# Reading a minibinder's interface, edit by edit

The starting design is a helical minibinder of 94 residues, modelled against strands, loops and a helix of a GIY-YIG domain-containing protein.

Target: MAEQTLNQTFDGYWREPNKSGLPKSSGVYCVYECTHNTSEKTVSIHKLIYIGEAADVNQRVATHDRLEDWKKHVRQGNELCYSFTPVDSYYRERVEAAFIFRHKPPENTEYVKNFPFDKTIVKSTGKIALIDEFFVANTTK

Starting binder: LTEDEVEEIIMEIQSVFRKSLAYYEEKGLGGKKMIEGLKSMFKAISKSKAAYKAYKKEHPENYNLFVDFISENSKISKELIKEALDLYVELYMN

Predicted structure:
């Protein structure tokens, strides 16, 4: 069994005005609807909209052609925000697929019903507001 | 219980917890103490084997509250939940 256990630490949240601060590195990113509480300087995470991967997440989020599609999920007074977990290129697609398969964000279409990788156990920490701390993605047929 | 069965049950517990807690918070159900106890127990389960065992010993009321909450909002028996949690921390936590 080519099982893998992957430990993913998420950093975040970067609000849309501050997305230039996203790491210029390889990994998986999550797109959320959030409310910014300016008096407390906190965010409340409401909805997981999209999960993606890139060799340079900063660049990908800055130039993503799906931005208007993501915004359709953002209610008045709310905004987009982002989280990031580093993943090297070897595992990047597998990690993205596992998170998509488990969480099924509304703007994702690939991997929602099909997980074509070997059994993947994921343990997540950090900024994981709508991300399961433990899950297993089993190969689909 | 096999490892695959433990994995399936733990994933179901997480799904039930997330969905049911969101429902309670949306509808204003349960008290502050209940909600805090549920969240605290769930965090202990995810932290470490030692944290789980210590929290369970120090706060048996929150352990039982969590088990009851999952059982009431699923088809998983209380005994199966307890067994799955114990095995989960042994198999997958440091």
């Amino acid at each position: 069994m080519a099982e893998q256990t992957l430990n993913q630490t998420f950093d975040g949240y970067w609000r849309e005005p501050n997305k230039s601060g996203l790491p210029k590195s390889s990994g998986v990113y999550c797109v959320y609807e959030c409310t910014h509480n300016t008096s407390e300087k906190t965010v409340s995470i409401h909805k997981l909209i999209y999960i993606g991967e890139a060799a340079d997440v900063n660049q990908r989020v800055a130039t993503h052609d799906r931005l208007e599609d993501w915004k359709k999920h953002v209610r008045q007074g709310n905004e987009l925000c982002y989280s990031f977990t580093p993943v090297d290129s070897y595992y990047r697609e597998r990690v993205e697929a596992a998170f998509i398969f488990r969480h099924k964000p509304p703007e994702n279409t690939e991997y929602v019903k099909n997980f074509p990788f070997d059994k993947t156990i994921v343990k997540s920490t950090g900024k994981i507001a709508l991300i399961d701390e433990f899950f297993v993605a089993n190969t689909t047929k | 219980l096999t490892e695959d069965e433990v994995e399936e049950i733990i994933m179901e517990i997480q799904s039930v917890f997330r969905k049911s807690l969101a429902y309670y918070e949306e509808k204003g159900l349960g008290g502050k103490k209940m909600i805090e106890g549920l969240k605290s127990m769930f965090k202990a389960i995810s932290k470490s084997k030692a944290a789980y065992k210590a929290y369970k010993k120090e706060h048996p009321e929150n352990y039982n509250l969590f088990v009851d909450f999952i059982s009431e909002n699923s088809k998983i028996s209380k005994e199966l939940i307890k067994e799955a949690l114990d095995l989960y921390v042994e198999l997958y936590m440091n």

All structures and binding changes here are computed, and none has been confirmed by measurement.

The binder's E7, I10 and Q14 in helix 1, with Y88 and Y92 in helix 5, gather around target F134. Binder M11 rests against target R102, F135 and V136, while S46 in helix 2 meets target E133. Salt bridges link binder D4 and E7 to target K119, and binder R18 to target D132.

Each variant is compared with the working design, the best so far. Edits are always on the binder, and residues numbered above 100 belong to the target.

## M11F and Q14M

Problem: Does the binder bind the target better with M11F and Q14M?

Solution: No, it is predicted to bind far worse. M11 and Q14 both provide packing and hydrogen bonds. A rigid ring may fit poorly at 11, and methionine cannot copy glutamine's bond to the F134 backbone, but without a reliable pose neither edit can be singled out.

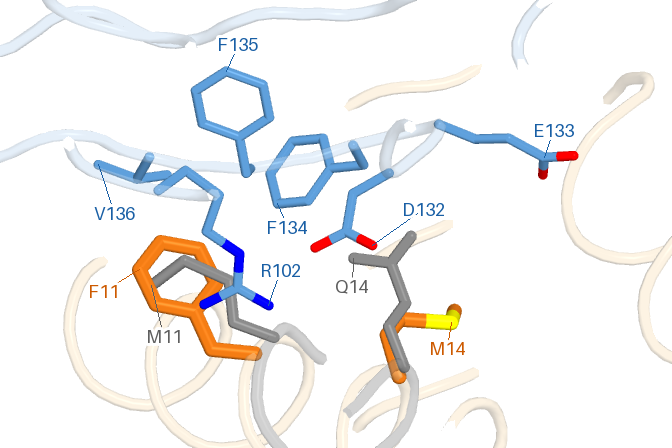
M11F and Q14M on the earlier pose, with old side chains gray, new ones orange, and target residues including R102 and F134 blue. Here and below, any dashes link polar atoms that lie close in one sampled model; the discussion ignores those that don't recur across predictions.

## Q14H and Y88L

Problem: Would Q14H and Y88L hurt how this binder sticks?

Solution: Yes, they are predicted to hurt badly. Both original residues touch target F134, from different helices. Reshaping both may spoil the fit around that ring, though the variant's placement is too uncertain to tell.

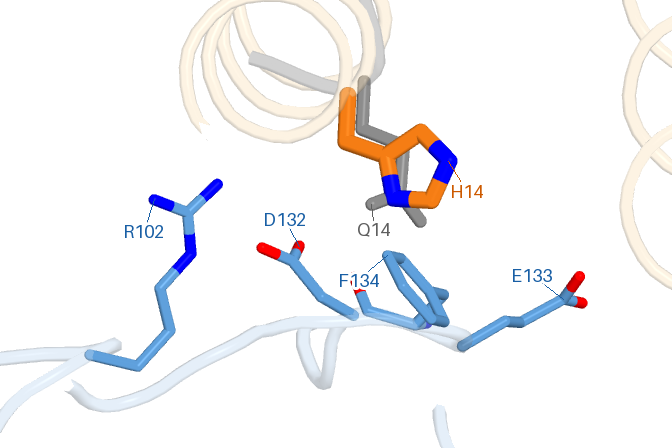
Q14H beside target R102, D132, E133 and F134.

## Y88M and Y92W

Problem: Should the variant with Y88M and Y92W bind worse than the working design?

Solution: Yes, far worse by prediction. The two tyrosines lie against target F134. A flexible chain and a bulkier ring may match it poorly, but no dependable pose emerges to show this.

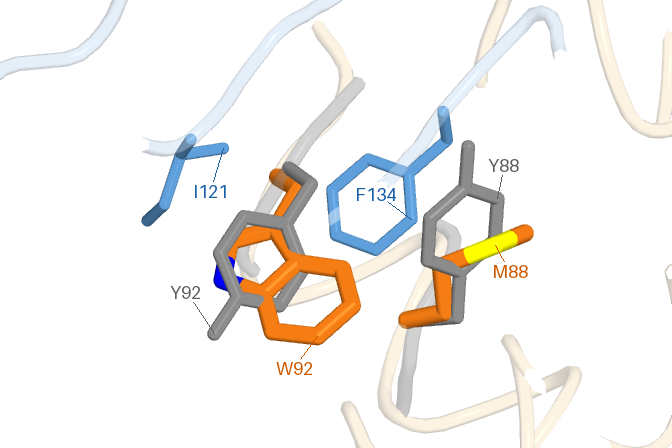
Y88M and Y92W on the earlier pose, with target I121 and F134.

## D4G

Problem: Is D4G harmful or helpful to the complex?

Solution: Neither; it is predicted to be roughly neutral. Glycine gives up the salt bridge to target K119, suggesting that this pairing near the start of helix 1 contributes little. D4 stays.

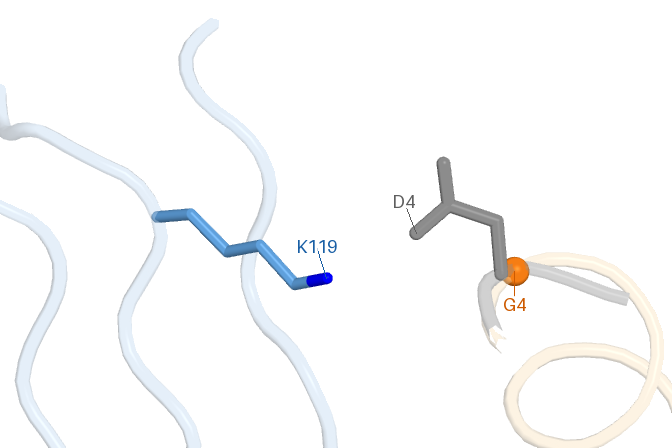
D4G beside target K119.

## R18D

Problem: Does the binder bind better with R18D?

Solution: No, predicted binding is far worse. R18 sits near the positive R102 but pairs with the negative D132. Aspartate would break that pair and may repel D132, although the variant cannot be placed reliably.

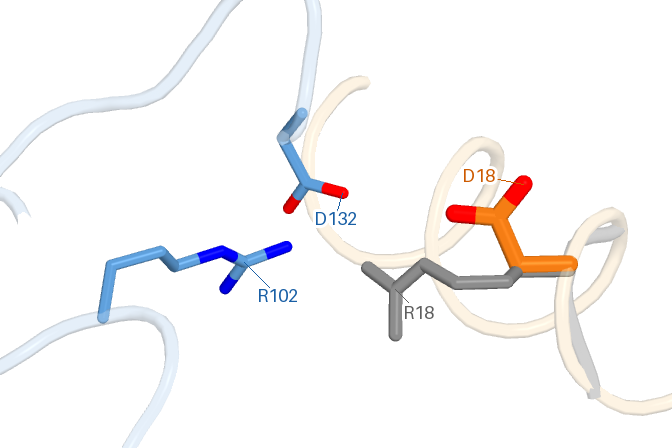
R18D on the earlier pose, with target R102 and D132.

## Y92V

Problem: Would Y92V weaken the binder's hold?

Solution: Yes, a large loss is predicted. Y92 leans on target F134 and makes a backbone hydrogen bond to K123. Valine is short and less suited to helices, which may matter here, but there is no trustworthy pose to check.

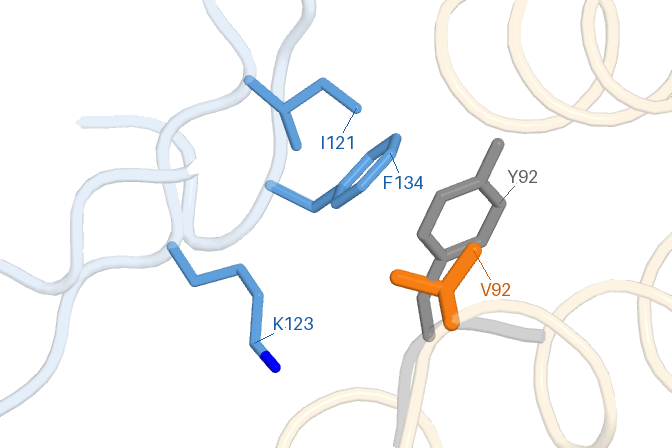
Y92V on the earlier pose, with target I121, K123 and F134.

## E7A

Problem: Should the E7A variant bind worse than the working design?

Solution: No, it is expected to bind better. Alanine loses the salt bridge to target K119 but still touches F134 and V136, and binder Y92 gains contact with I121. A small, helix-friendly side chain may suit this nonpolar patch better than a charge. E7A joins the working design.

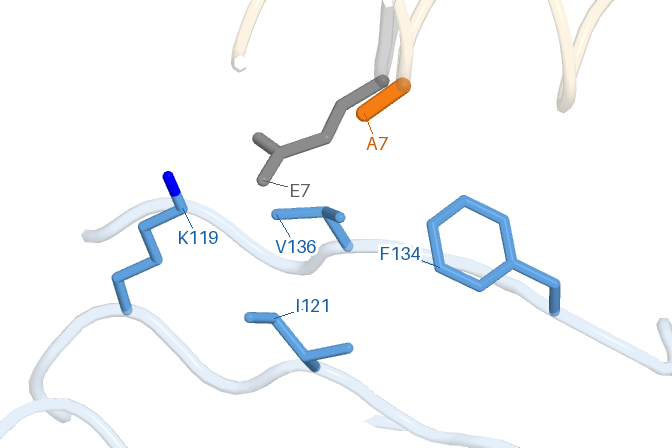
E7A with target K119, I121, F134 and V136.

## S46F and Y88F

Problem: Are S46F and Y88F harmful or helpful?

Solution: Helpful, with a large predicted gain. Where S46 only grazes target E133, F46 lies against both E133 and F134, while F88 keeps its contact with F134. Binder Q14 gains a hydrogen bond to the E133 backbone and S15 gains one to R102, though A7 leaves V136.

Fuller enclosure of F134 is a plausible cause, but the credit cannot be divided. Both edits carry forward.

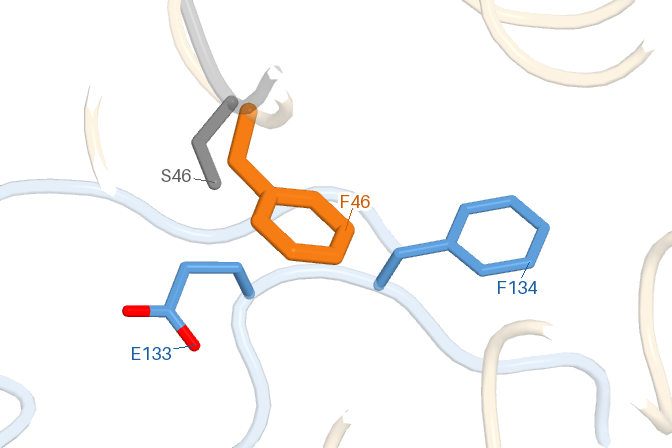
S46F beside target E133 and F134.

## M11D and S15Y

Problem: Does the binder bind better with M11D and S15Y?

Solution: No, computed binding is far worse. D11 forms a salt bridge with target R102 but loses methionine's backbone hydrogen bond and its contacts with F134, F135 and V136. Y15 drops serine's bond to R102. The new charge pair apparently cannot repay the combined losses.

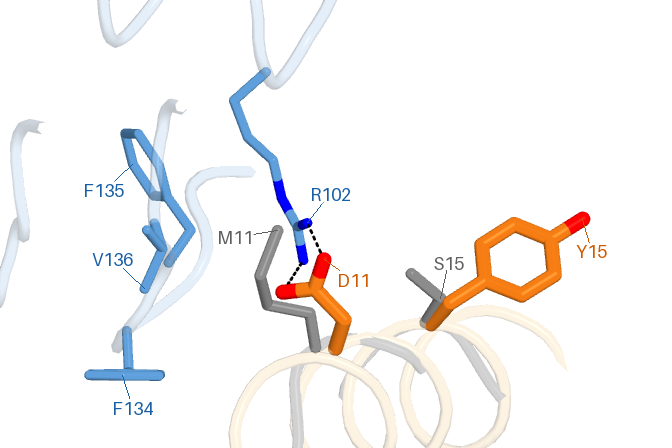
M11D and S15Y with target R102, F134, F135 and V136.

## Y55E

Problem: Would Y55E hurt how the binder sticks?

Solution: No, the prediction shows no real effect. Neither side chain at this helix 3 position makes lasting contact with the target, which probably explains the indifference. Y55 stays.

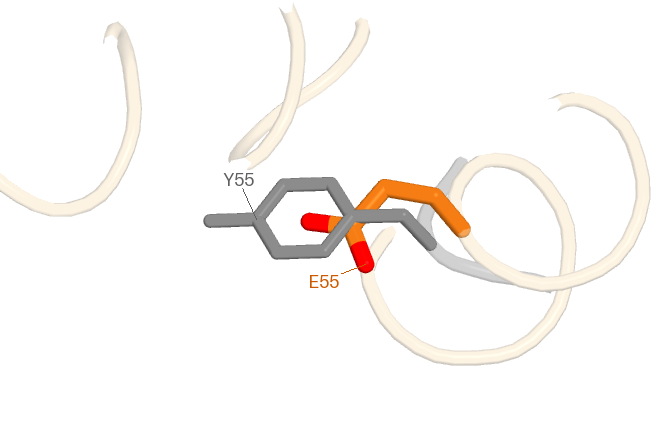
Y55E, with no target residue near enough to draw.

## Y92K

Problem: Should the Y92K variant bind worse than the working design?

Solution: No, it is predicted to bind about the same. Lysine loses the packing against target I121 and F134 and only brushes K123, but binder M93 now reaches F134 and may compensate. Valine was tried before E7A, S46F and Y88F, so the two substitutions are not directly comparable. Y92 stays.

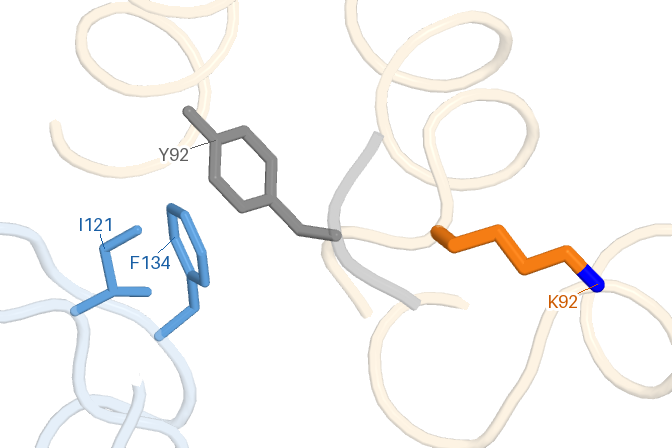
Y92K with target I121 and F134.

## I10Y and F42Y

Problem: Are I10Y and F42Y harmful or helpful?

Solution: Harmful, according to the prediction. Y10 still touches target F134, Y42 in helix 2 adds a hydrogen bond to E133, and binder F46 reaches K123. However, M11 and S15 lose their hydrogen bonds to R102. Added bulk may shift helix 1, though neither edit is tested alone.

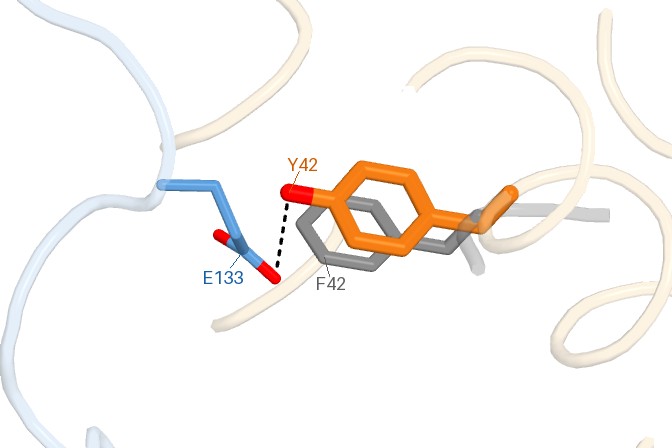
F42Y beside target E133.

## F42L

Problem: Does the binder bind better with F42L?

Solution: No, modelled binding is about the same. Leucine scarcely reaches target E133, binder Y92 loses I121, and R18 sits closer to R102. The original ring's contact with the acidic E133 seems to be worth little. The working design is unchanged.

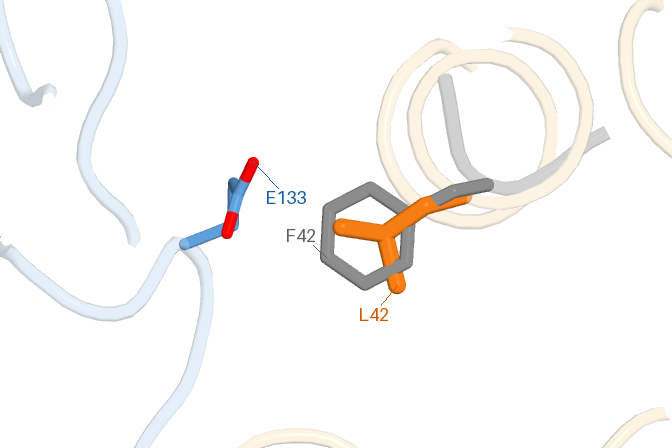
F42L beside target E133.

## Q14V

Problem: Would Q14V loosen the binder's grip?

Solution: No, little change is expected. Valine still touches target D132 but loses the F134 packing and the hydrogen bonds to the E133 and F134 backbone. Binder S15 also releases R102. A new bond from R18 to the I128 backbone may offset some of this, but the contacts do not fully explain the tolerance. Q14 stays.

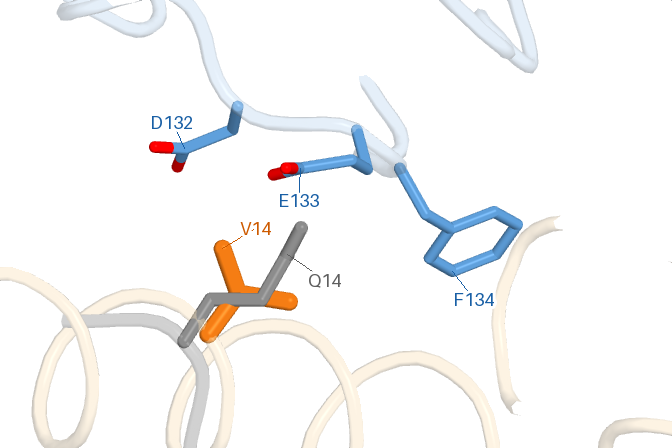
Q14V with target D132, E133 and F134.

## D4N and F88S

Problem: Should the variant with D4N and F88S bind worse than the working design?

Solution: Yes, it is predicted to bind far worse. N4 loses the salt bridge to target K119 and S88 no longer reaches F134, although A7 regains V136. Since D4G was neutral in an earlier design, the missing ring is the likelier cause, but F88S is not tested alone.

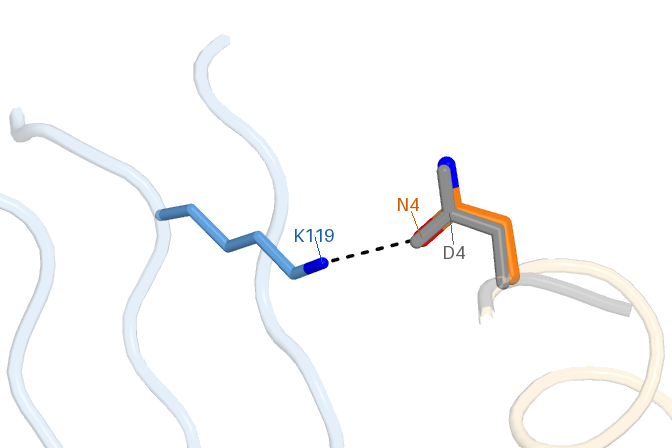
D4N beside target K119.

## F42K

Problem: Is F42K harmful or helpful to the complex?

Solution: Helpful, with better predicted binding. Lysine replaces the ring's contact with target E133 with a salt bridge. Binder R18 also gains packing against L130, despite nearing the like-charged R102. Opposite charge probably suits E133 better than nonpolar phenylalanine or leucine does. F42K is kept.

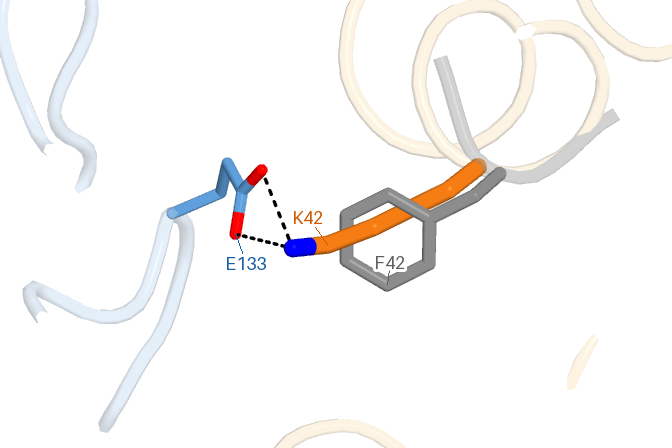
F42K beside target E133.

## E7A, S46F, Y88F and F42K together

The best design of the series carries these four edits. Its interface is modelled with confidence, and it is predicted to bind far better than the start.

Final binder: LTEDEVAEIIMEIQSVFRKSLAYYEEKGLGGKKMIEGLKSMKKAIFKSKAAYKAYKKEHPENYNLFVDFISENSKISKELIKEALDLFVELYMN

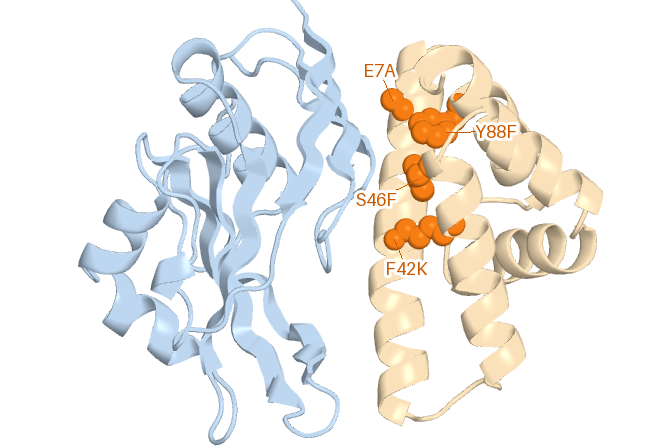
The final complex, with the target pale blue, the binder pale orange, and side chains that differ from the start as orange spheres.

## What this target wants

The predictions favor a nonpolar enclosure for target F134, built from a small alanine at binder position 7, isoleucine at 10, methionine at 11, and aromatic rings at 46 and 88. Beside it, they favor positive side chains facing the acidic loop, with binder R18 at target D132 and K42 at E133. Hydrogen bonds from binder M11 and S15 to target R102 accompany the best designs.

Positions 4 and 55 each tolerate a very different side chain. So do 14 and 92 in a design that already has A7, F46 and F88.

The predictions argue against aspartate at 18 and, at least in the starting design, valine at 92. Replacing M11, removing the ring at 88 and enlarging I10 also look risky, though that evidence comes only from paired edits. Salt bridges to target K119 appear dispensable, so they are a poor reason to give up packing around F134.